Q: The target is a cupin domain-containing protein from Solirubrobacterales.

Target sequence: MPVPGDTFSLTDHEHLTVTTLTDDLLEVDARWDPSDDEPHPLPHRHPNQDEHFVVLEGELTARTDGVEHVLRAGDTIDVPRGTTHAMWNTHAGPTRATWQVRPALRTAEMWATLDGLRRAAGRMPTPEEGAAFLETYAPEFELAL

Starting minibinder: SRAERRRRVLEGVEEILRELSRRYGVSPGPLHYTYASIAYNIGDRDVEEFLREFRAVVEAMLRELRRRRQ

Predicted starting complex, target first:
Amino acid sequence: MPVPGDTFSLTDHEHLTVTTLTDDLLEVDARWDPSDDEPHPLPHRHPNQDEHFVVLEGELTARTDGVEHVLRAGDTIDVPRGTTHAMWNTHAGPTRATWQVRPALRTAEMWATLDGLRRAAGRMPTPEEGAAFLETYAPEFELAL
Amino acid sequence: SRAERRRRVLEGVEEILRELSRRYGVSPGPLHYTYASIAYNIGDRDVEEFLREFRAVVEAMLRELRRRRQ
């Protein structure tokens, strides 16, 4: 089980540090490194969780229900449950935000698992590993293609 | 170019995920981060060969997920 202080990387350029983890709230300090050619995340949604972001530094591009927003230091955005969205750094420097997920569910555990799978150095998950993962975290995450 | 290869790989990944999710009525969820990271770092591997492997693995995975839900 993740604890405050734990850090995970969802990509080579997106890093999350847990600051609060209770049943009602997962909060992380999120950092996006600058990247010239990192692909944008695929659109997705959280069926059972609301998200809130406060941008602290840089620029965060958020696409919600097909509309793009560029958020700068001091800007916020709410992503209610079920909203199709994706977020990425369009800034030539680092971007930082406070990212809150309510309720926490197993999202921090999901991030830790994704980081571990990413670091497994070019091996695709087996069909059984992947199916178990998808079954476990279906309440938290859906692709919205 | 390297950027063009990555774009082709990720477009192929997205197309495969969309097709198989629709076909099987389920979604491969957040594992796209893992596949996107692998695709981003494909190096000199053949793009079409990678996409064939990716499709086969995801399809087997979705069949396994369907089996578990029964």
């Amino acid at each position: 089980m993740p604890v405050p202080g734990d850090t995970f990387s969802l990509t080579d350029h997106e890093h999350l540090t847990v600051t609060t983890l209770t049943d009602d709230l997962l909060e992380v300090d999120a950092r996006w490194d600058p990247s010239d050619d990192e692909p944008h995340p695929l659109p997705h949604r959280h069926p059972n969780q609301d998200e809130h972001f406060v941008v602290l530094e840089g620029e965060l591009t958020a696409r919600t229900d097909g509309v793009e927003h560029v958020l700068r230091a001091g800007d916020t955005i709410d992503v209610p449950r079920g909203t199709t969205h994706a977020m990425w750094n369009t800034h030539a420097g680092p971007t930082r935000a406070t990212w809150q997920v309510r309720p926490a569910l197993r999202t921090a555990e999901m991030w830790a698992t994704l980081d571990g799978l990413r670091r497994a150095a070019g091996r695709m998950p087996t069909p059984e590993e992947g199916a178990a993962f998808l079954e476990t975290y279906a309440p938290e995450f859906e692709l919205a293609l | 170019s390297r950027a063009e290869r990555r774009r082709r790989v990720l477009e192929g990944v997205e197309e495969i995920l969309r097709e198989l999710s629709r076909r099987y009525g389920v979604s491969p969820g957040p594992l796209h981060y893992t596949y996107a990271s692998i695709a981003y770092n494909i190096g000199d591997r053949d793009v079409e060969e990678f996409l064939r492997e990716f499709r086969a693995v995801v399809e087997a995975m979705l069949r396994e997920l369907r089996r578990r839900r029964q």

A: All structures and binding effects here are computed predictions, not measurements.

Q: What happens with Glu14 to Arg in the binder's first helix, together with Tyr33 to Asn in its second?

A: Predicted binding is about the same. Arg14 hydrogen-bonds to the target's His40 backbone and stays against its Leu42, but loses its Leu145. The smaller Asn33 trades the target's Leu10 and Phe141 for Thr11. Gains and losses may cancel, and the starting design remains the reference.

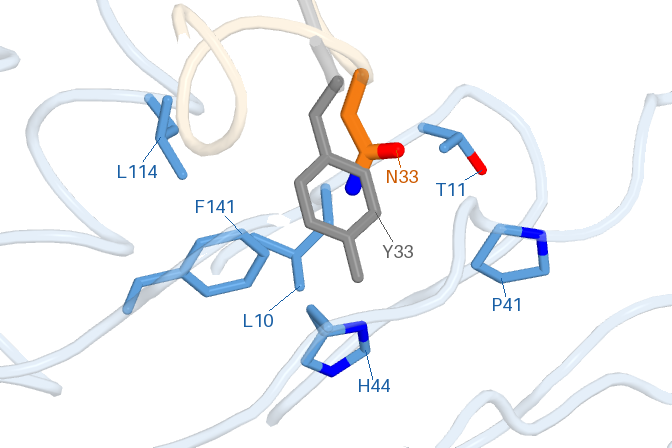
Tyr33 to Asn near target Leu10, Thr11 and Phe141, with the old side chain gray, the new one orange and target residues blue. Throughout, dashed lines are the polar contacts of just the one model drawn; the discussion ignores those that don't recur across predictions.

Q: And Leu10 to Arg, in the binder's first helix?

A: The modelled interaction holds level. Arginine preserves leucine's contact with target Pro39 and also reaches His40, but forms no salt bridge.

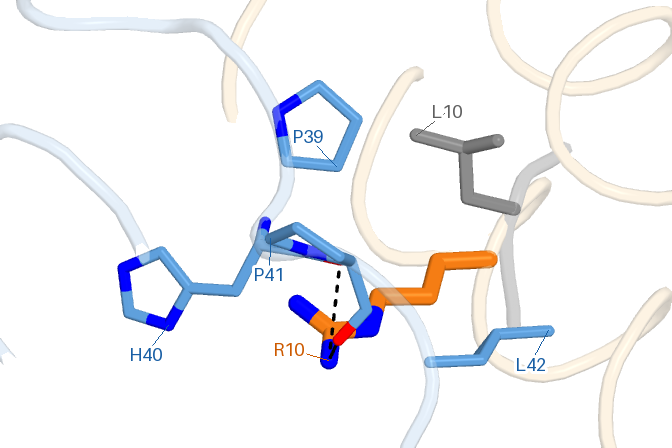
Leu10 to Arg beside target Pro39 and His40.

Q: What about Phe54 to Tyr, in the third helix?

A: The variant matches the reference in silico. Phenylalanine rests against target Met124, while the more polar tyrosine has no lasting target contact, so this pairing seems dispensable.

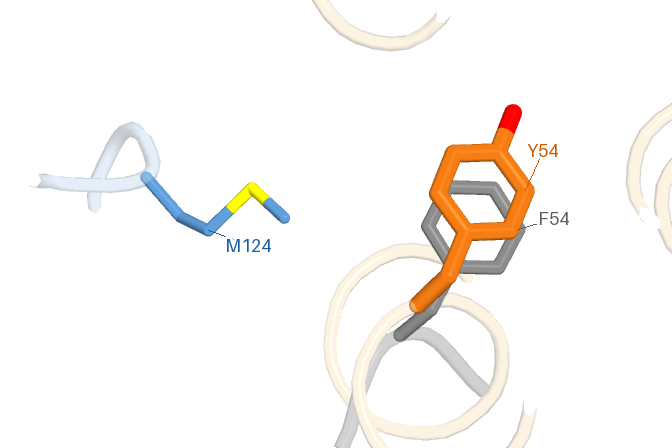
Phe54 to Tyr near target Met124.

Q: Suppose Glu14 goes to Trp, and Phe50 to Leu in the third helix?

A: The predicted effect is neutral. Trp14 keeps target Leu42 but loses Leu145, and the smaller Leu50 lets go of target Met124. Neither pair involving position 14 is carried forward.

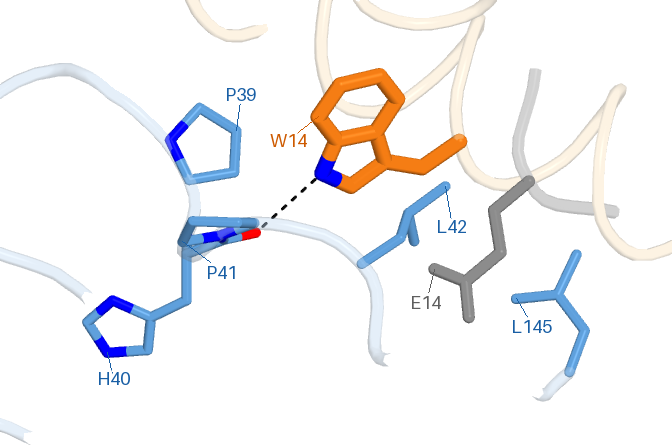
Glu14 to Trp near target Leu42 and Leu145.

Q: How does Ser27 to Phe fare, in the loop after the first helix?

A: Predicted binding is essentially unchanged. Serine only grazes target Leu134 and Leu143. The ring settles against Leu143, but the binder's Pro28 loses that same leucine, so one hydrophobic contact may simply replace another.

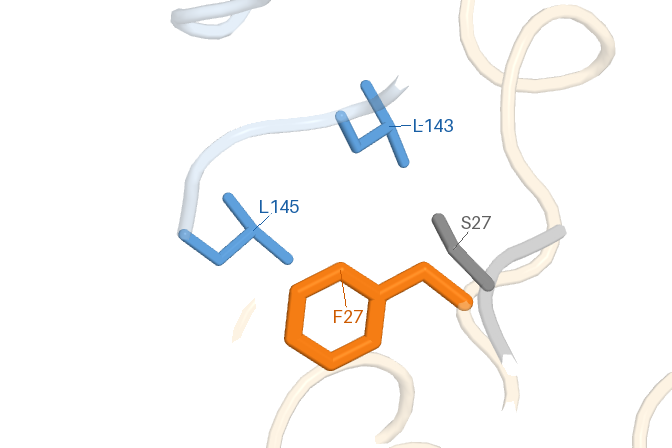
Ser27 to Phe near target Leu143 and Leu145.

Q: And Ser37 to Ala, in the second helix?

A: It makes no real difference in silico. Serine lies against target Arg118, which alanine merely brushes, suggesting that the hydroxyl contributes little.

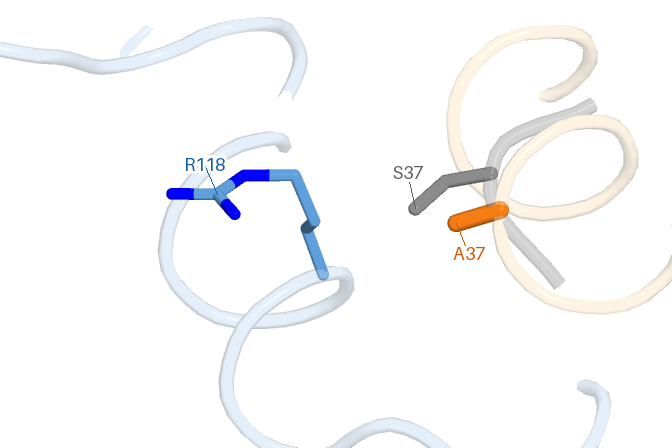
Ser37 to Ala beside target Arg118.

Q: What does Leu65 to Phe do in the third helix?

A: The modelled interaction stays much as it was. Both side chains meet Ala131, Leu134 and Glu135 on a target helix, so the extra bulk finds no new partner.

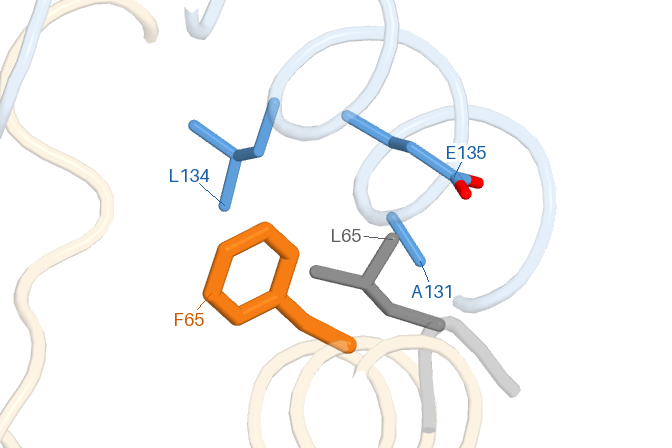
Leu65 to Phe against target Ala131, Leu134 and Glu135.

Q: What about Ala36 to Arg, in the second helix?

A: This variant is predicted to bind far better and becomes the reference. Alanine makes no lasting target contact, whereas arginine reaches a target loop, hydrogen-bonding to the Pro39 backbone and lying against Leu42. Its length and hydrogen-bond donors probably suit a loop with an available carbonyl.

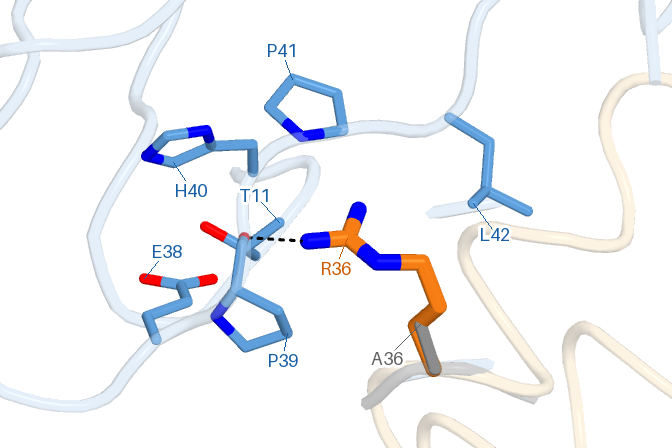
Ala36 to Arg beside target Glu38, Pro39 and Leu42.

Q: With Arg36 in place, what does Val57 to Phe do in the third helix?

A: It underperforms in silico and is dropped. Valine touches target Met124, and the ring extends that contact across Pro125, Thr126 and Pro127. However, the binder's Arg36, Ile38 and Glu53 lose target Leu42, Gly122 and Met124, respectively. Fitting the ring may cost more elsewhere than it gains locally.

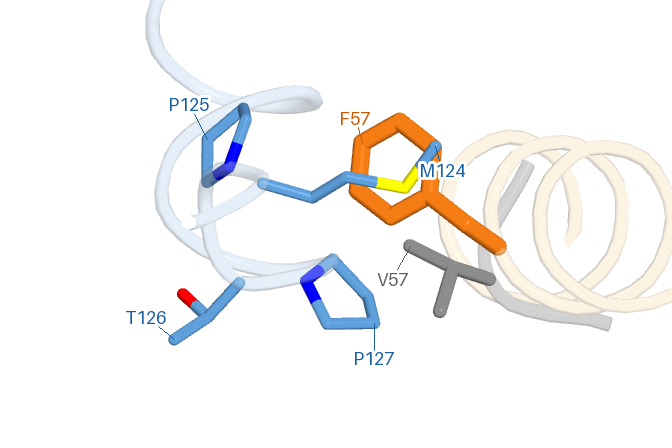
Val57 to Phe beside target Met124, Pro125, Thr126 and Pro127.

Q: And Ser27 to Asn in the loop, with Asn41 to Asp in the second helix?

A: The modelled interaction gets stronger, and both replacements join the reference. Asn27 meets target Glu142 and hydrogen-bonds to the Leu143 backbone. Asn41 only skims target Asp12, and Asp41 has no stable partner. The binder's Pro28 shifts from target Leu143 to Leu145, its Pro30 leaves Met110 and Leu114 and gains Tyr137, and its Arg36 forms a salt bridge with target Glu38. The loop may sit better, but neither replacement can be credited alone.

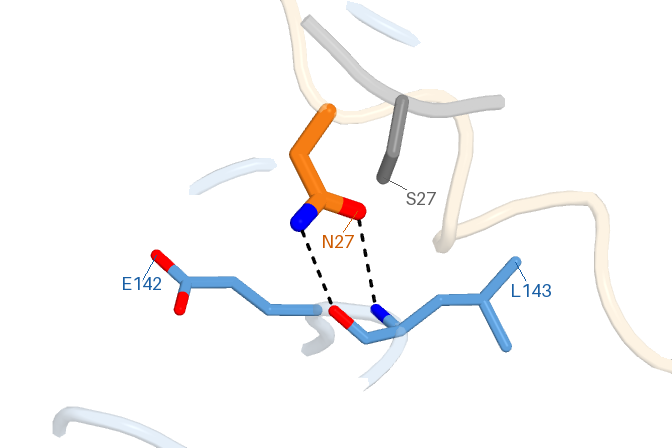
Ser27 to Asn beside target Glu142 and Leu143.

Q: What does Val57 to Phe do on this reference?

A: Here the predicted effect is positive, and the variant becomes the reference. The ring covers target Met124, Pro125 and Pro127, where valine reaches only Met124. The binder's Met61 moves off target Met124 and onto Ala131 and Leu134. The same replacement thus has opposite outcomes, perhaps because the Asn27 and Asp41 background seats the binder in a way that accommodates the ring.

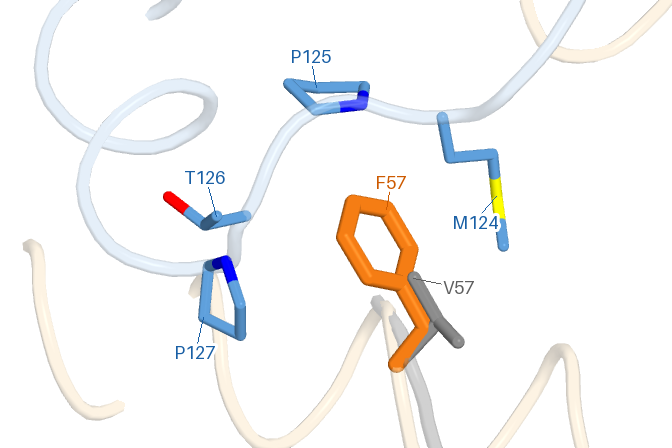
Val57 to Phe near target Met124, Pro125 and Pro127.

Q: How about Tyr33 to Leu, in the second helix?

A: Predicted binding is far worse. Tyrosine lies against Leu10 and Thr11 on a target strand, while leucine turns to target Met110, Leu114 and Phe141. The binder's Leu31 also loses target Phe133. Despite new polar contacts elsewhere, leaving the strand may be costly, since the earlier neutral variant with Asn33 still touches Thr11.

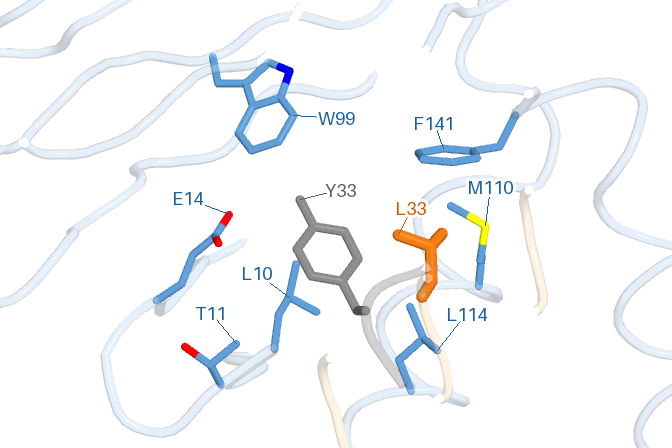
Tyr33 to Leu among target Leu10, Thr11, Met110, Leu114 and Phe141.

Q: And its neighbor, Thr34 to Ile?

A: The variant underperforms by a wide margin in silico. Threonine sits lightly near target Leu114, Leu117, Met124 and Pro125, whereas isoleucine presses against Leu114, Arg118 and Pro125. The added contacts don't explain the loss, though the site may need a small or polar side chain.

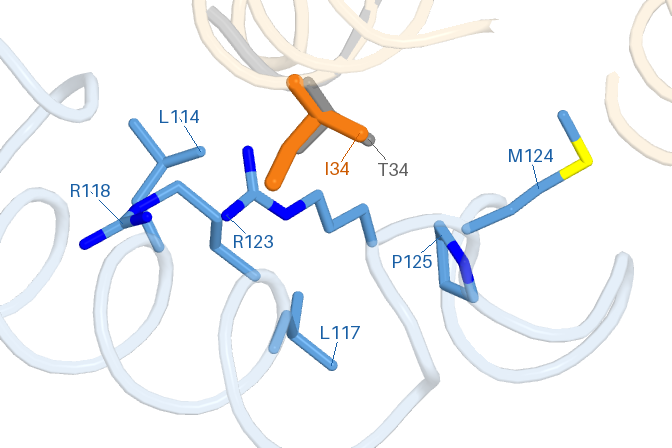
Thr34 to Ile near target Leu114, Arg118 and Pro125.

Q: What happens with His32 to Tyr, in the same helix?

A: The modelled interaction gets much weaker. Histidine nestles among target Pro41, Leu42, Phe141 and Leu143 and hydrogen-bonds to the Leu42 backbone. Tyrosine retains all this except Phe141, but the binder's Tyr33 loses target Leu10 and its Arg36 loses Pro41. The longer ring may unsettle its neighbors.

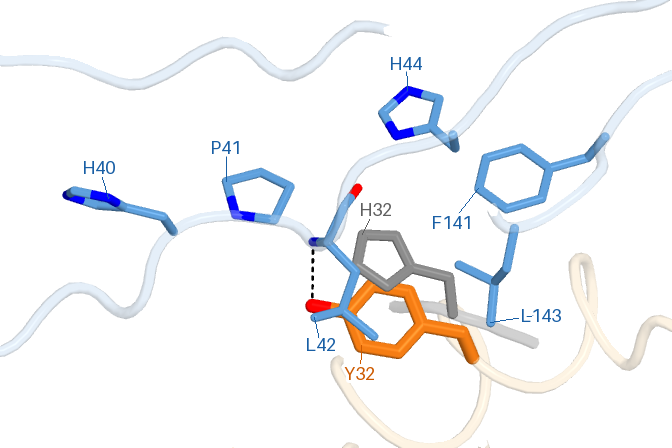
His32 to Tyr among target Pro41, Leu42, Phe141 and Leu143.

Q: And Tyr35 to Phe, also in that helix?

A: The predicted effect is strongly negative. Tyrosine only brushes target Leu134, and phenylalanine has no persistent contact. Yet the binder's Arg36 loses its hydrogen bond to target Pro39, and its Pro28 loses Leu145. The hydroxyl may help hold these parts of the binder in position.

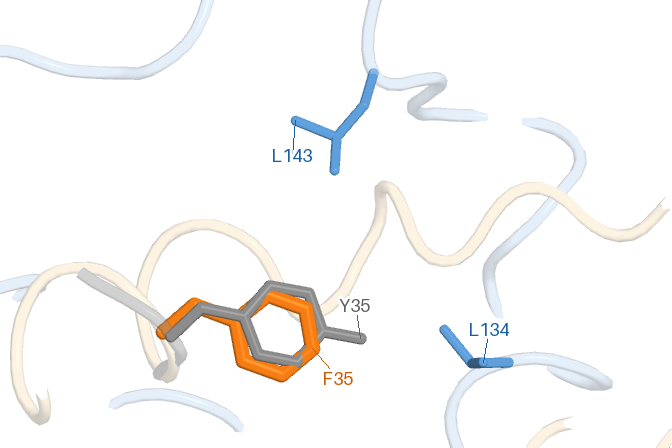
Tyr35 to Phe near target Leu134 and Leu143.

Q: What about Tyr24 to Leu, in the first helix?

A: It is predicted to bind worse, so the reference stands. Neither side chain stays in touch with the target, so interface contacts offer no explanation. Tyrosine might support the binder's own fold.

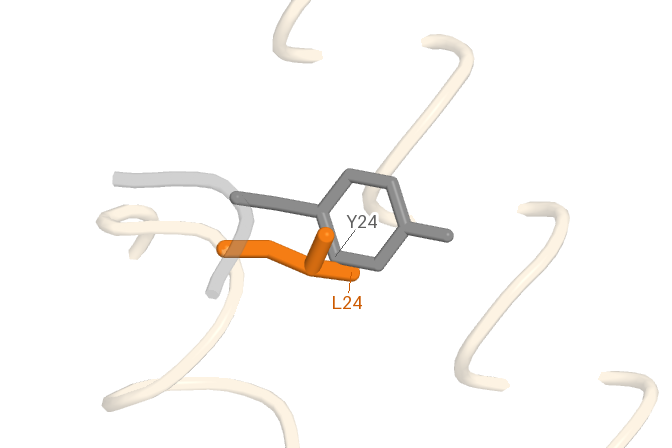
Tyr24 to Leu, with no target residue close enough to be drawn.

Q: Which design comes out best overall?

A: The one carrying Ser27 to Asn, Ala36 to Arg, Asn41 to Asp and Val57 to Phe. It is predicted to bind far better than the start, with a confidently modelled interface.

Final sequence: SRAERRRRVLEGVEEILRELSRRYGVNPGPLHYTYRSIAYDIGDRDVEEFLREFRAFVEAMLRELRRRRQ

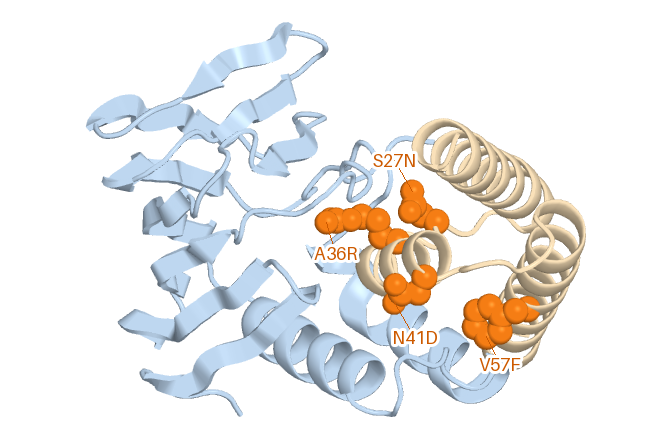
The final complex, with the target pale blue, the binder pale orange and side chains that differ from the start as orange spheres.

Q: What does this target want from a binder?

A: The predictions favor polar anchors to its loops, with hydrophobic contacts around them. Binder position 36 suits a long, positive side chain that reaches target Glu38 and the Pro39 backbone. Position 32 suits histidine, bonded to the target's Leu42 backbone, and position 33 suits tyrosine against its Leu10 and Thr11. Asn27, supported only together with Asp41, bonds to the target's Leu143 backbone.

The binder's Pro30, Leu31, Met61 and Leu65 supply nonpolar cover for the target helix around Leu134, while its Arg68 pairs with target Glu135. Phenylalanine at binder position 57 suits target Met124 to Pro127, but is favored only with Asn27 and Asp41 present.

The predictions argue against extra bulk at binder positions 32 and 34, leucine at 33 or 24, and removing the hydroxyl of Tyr35. More contacts alone are no guide, and residues with little or no target contact can still matter.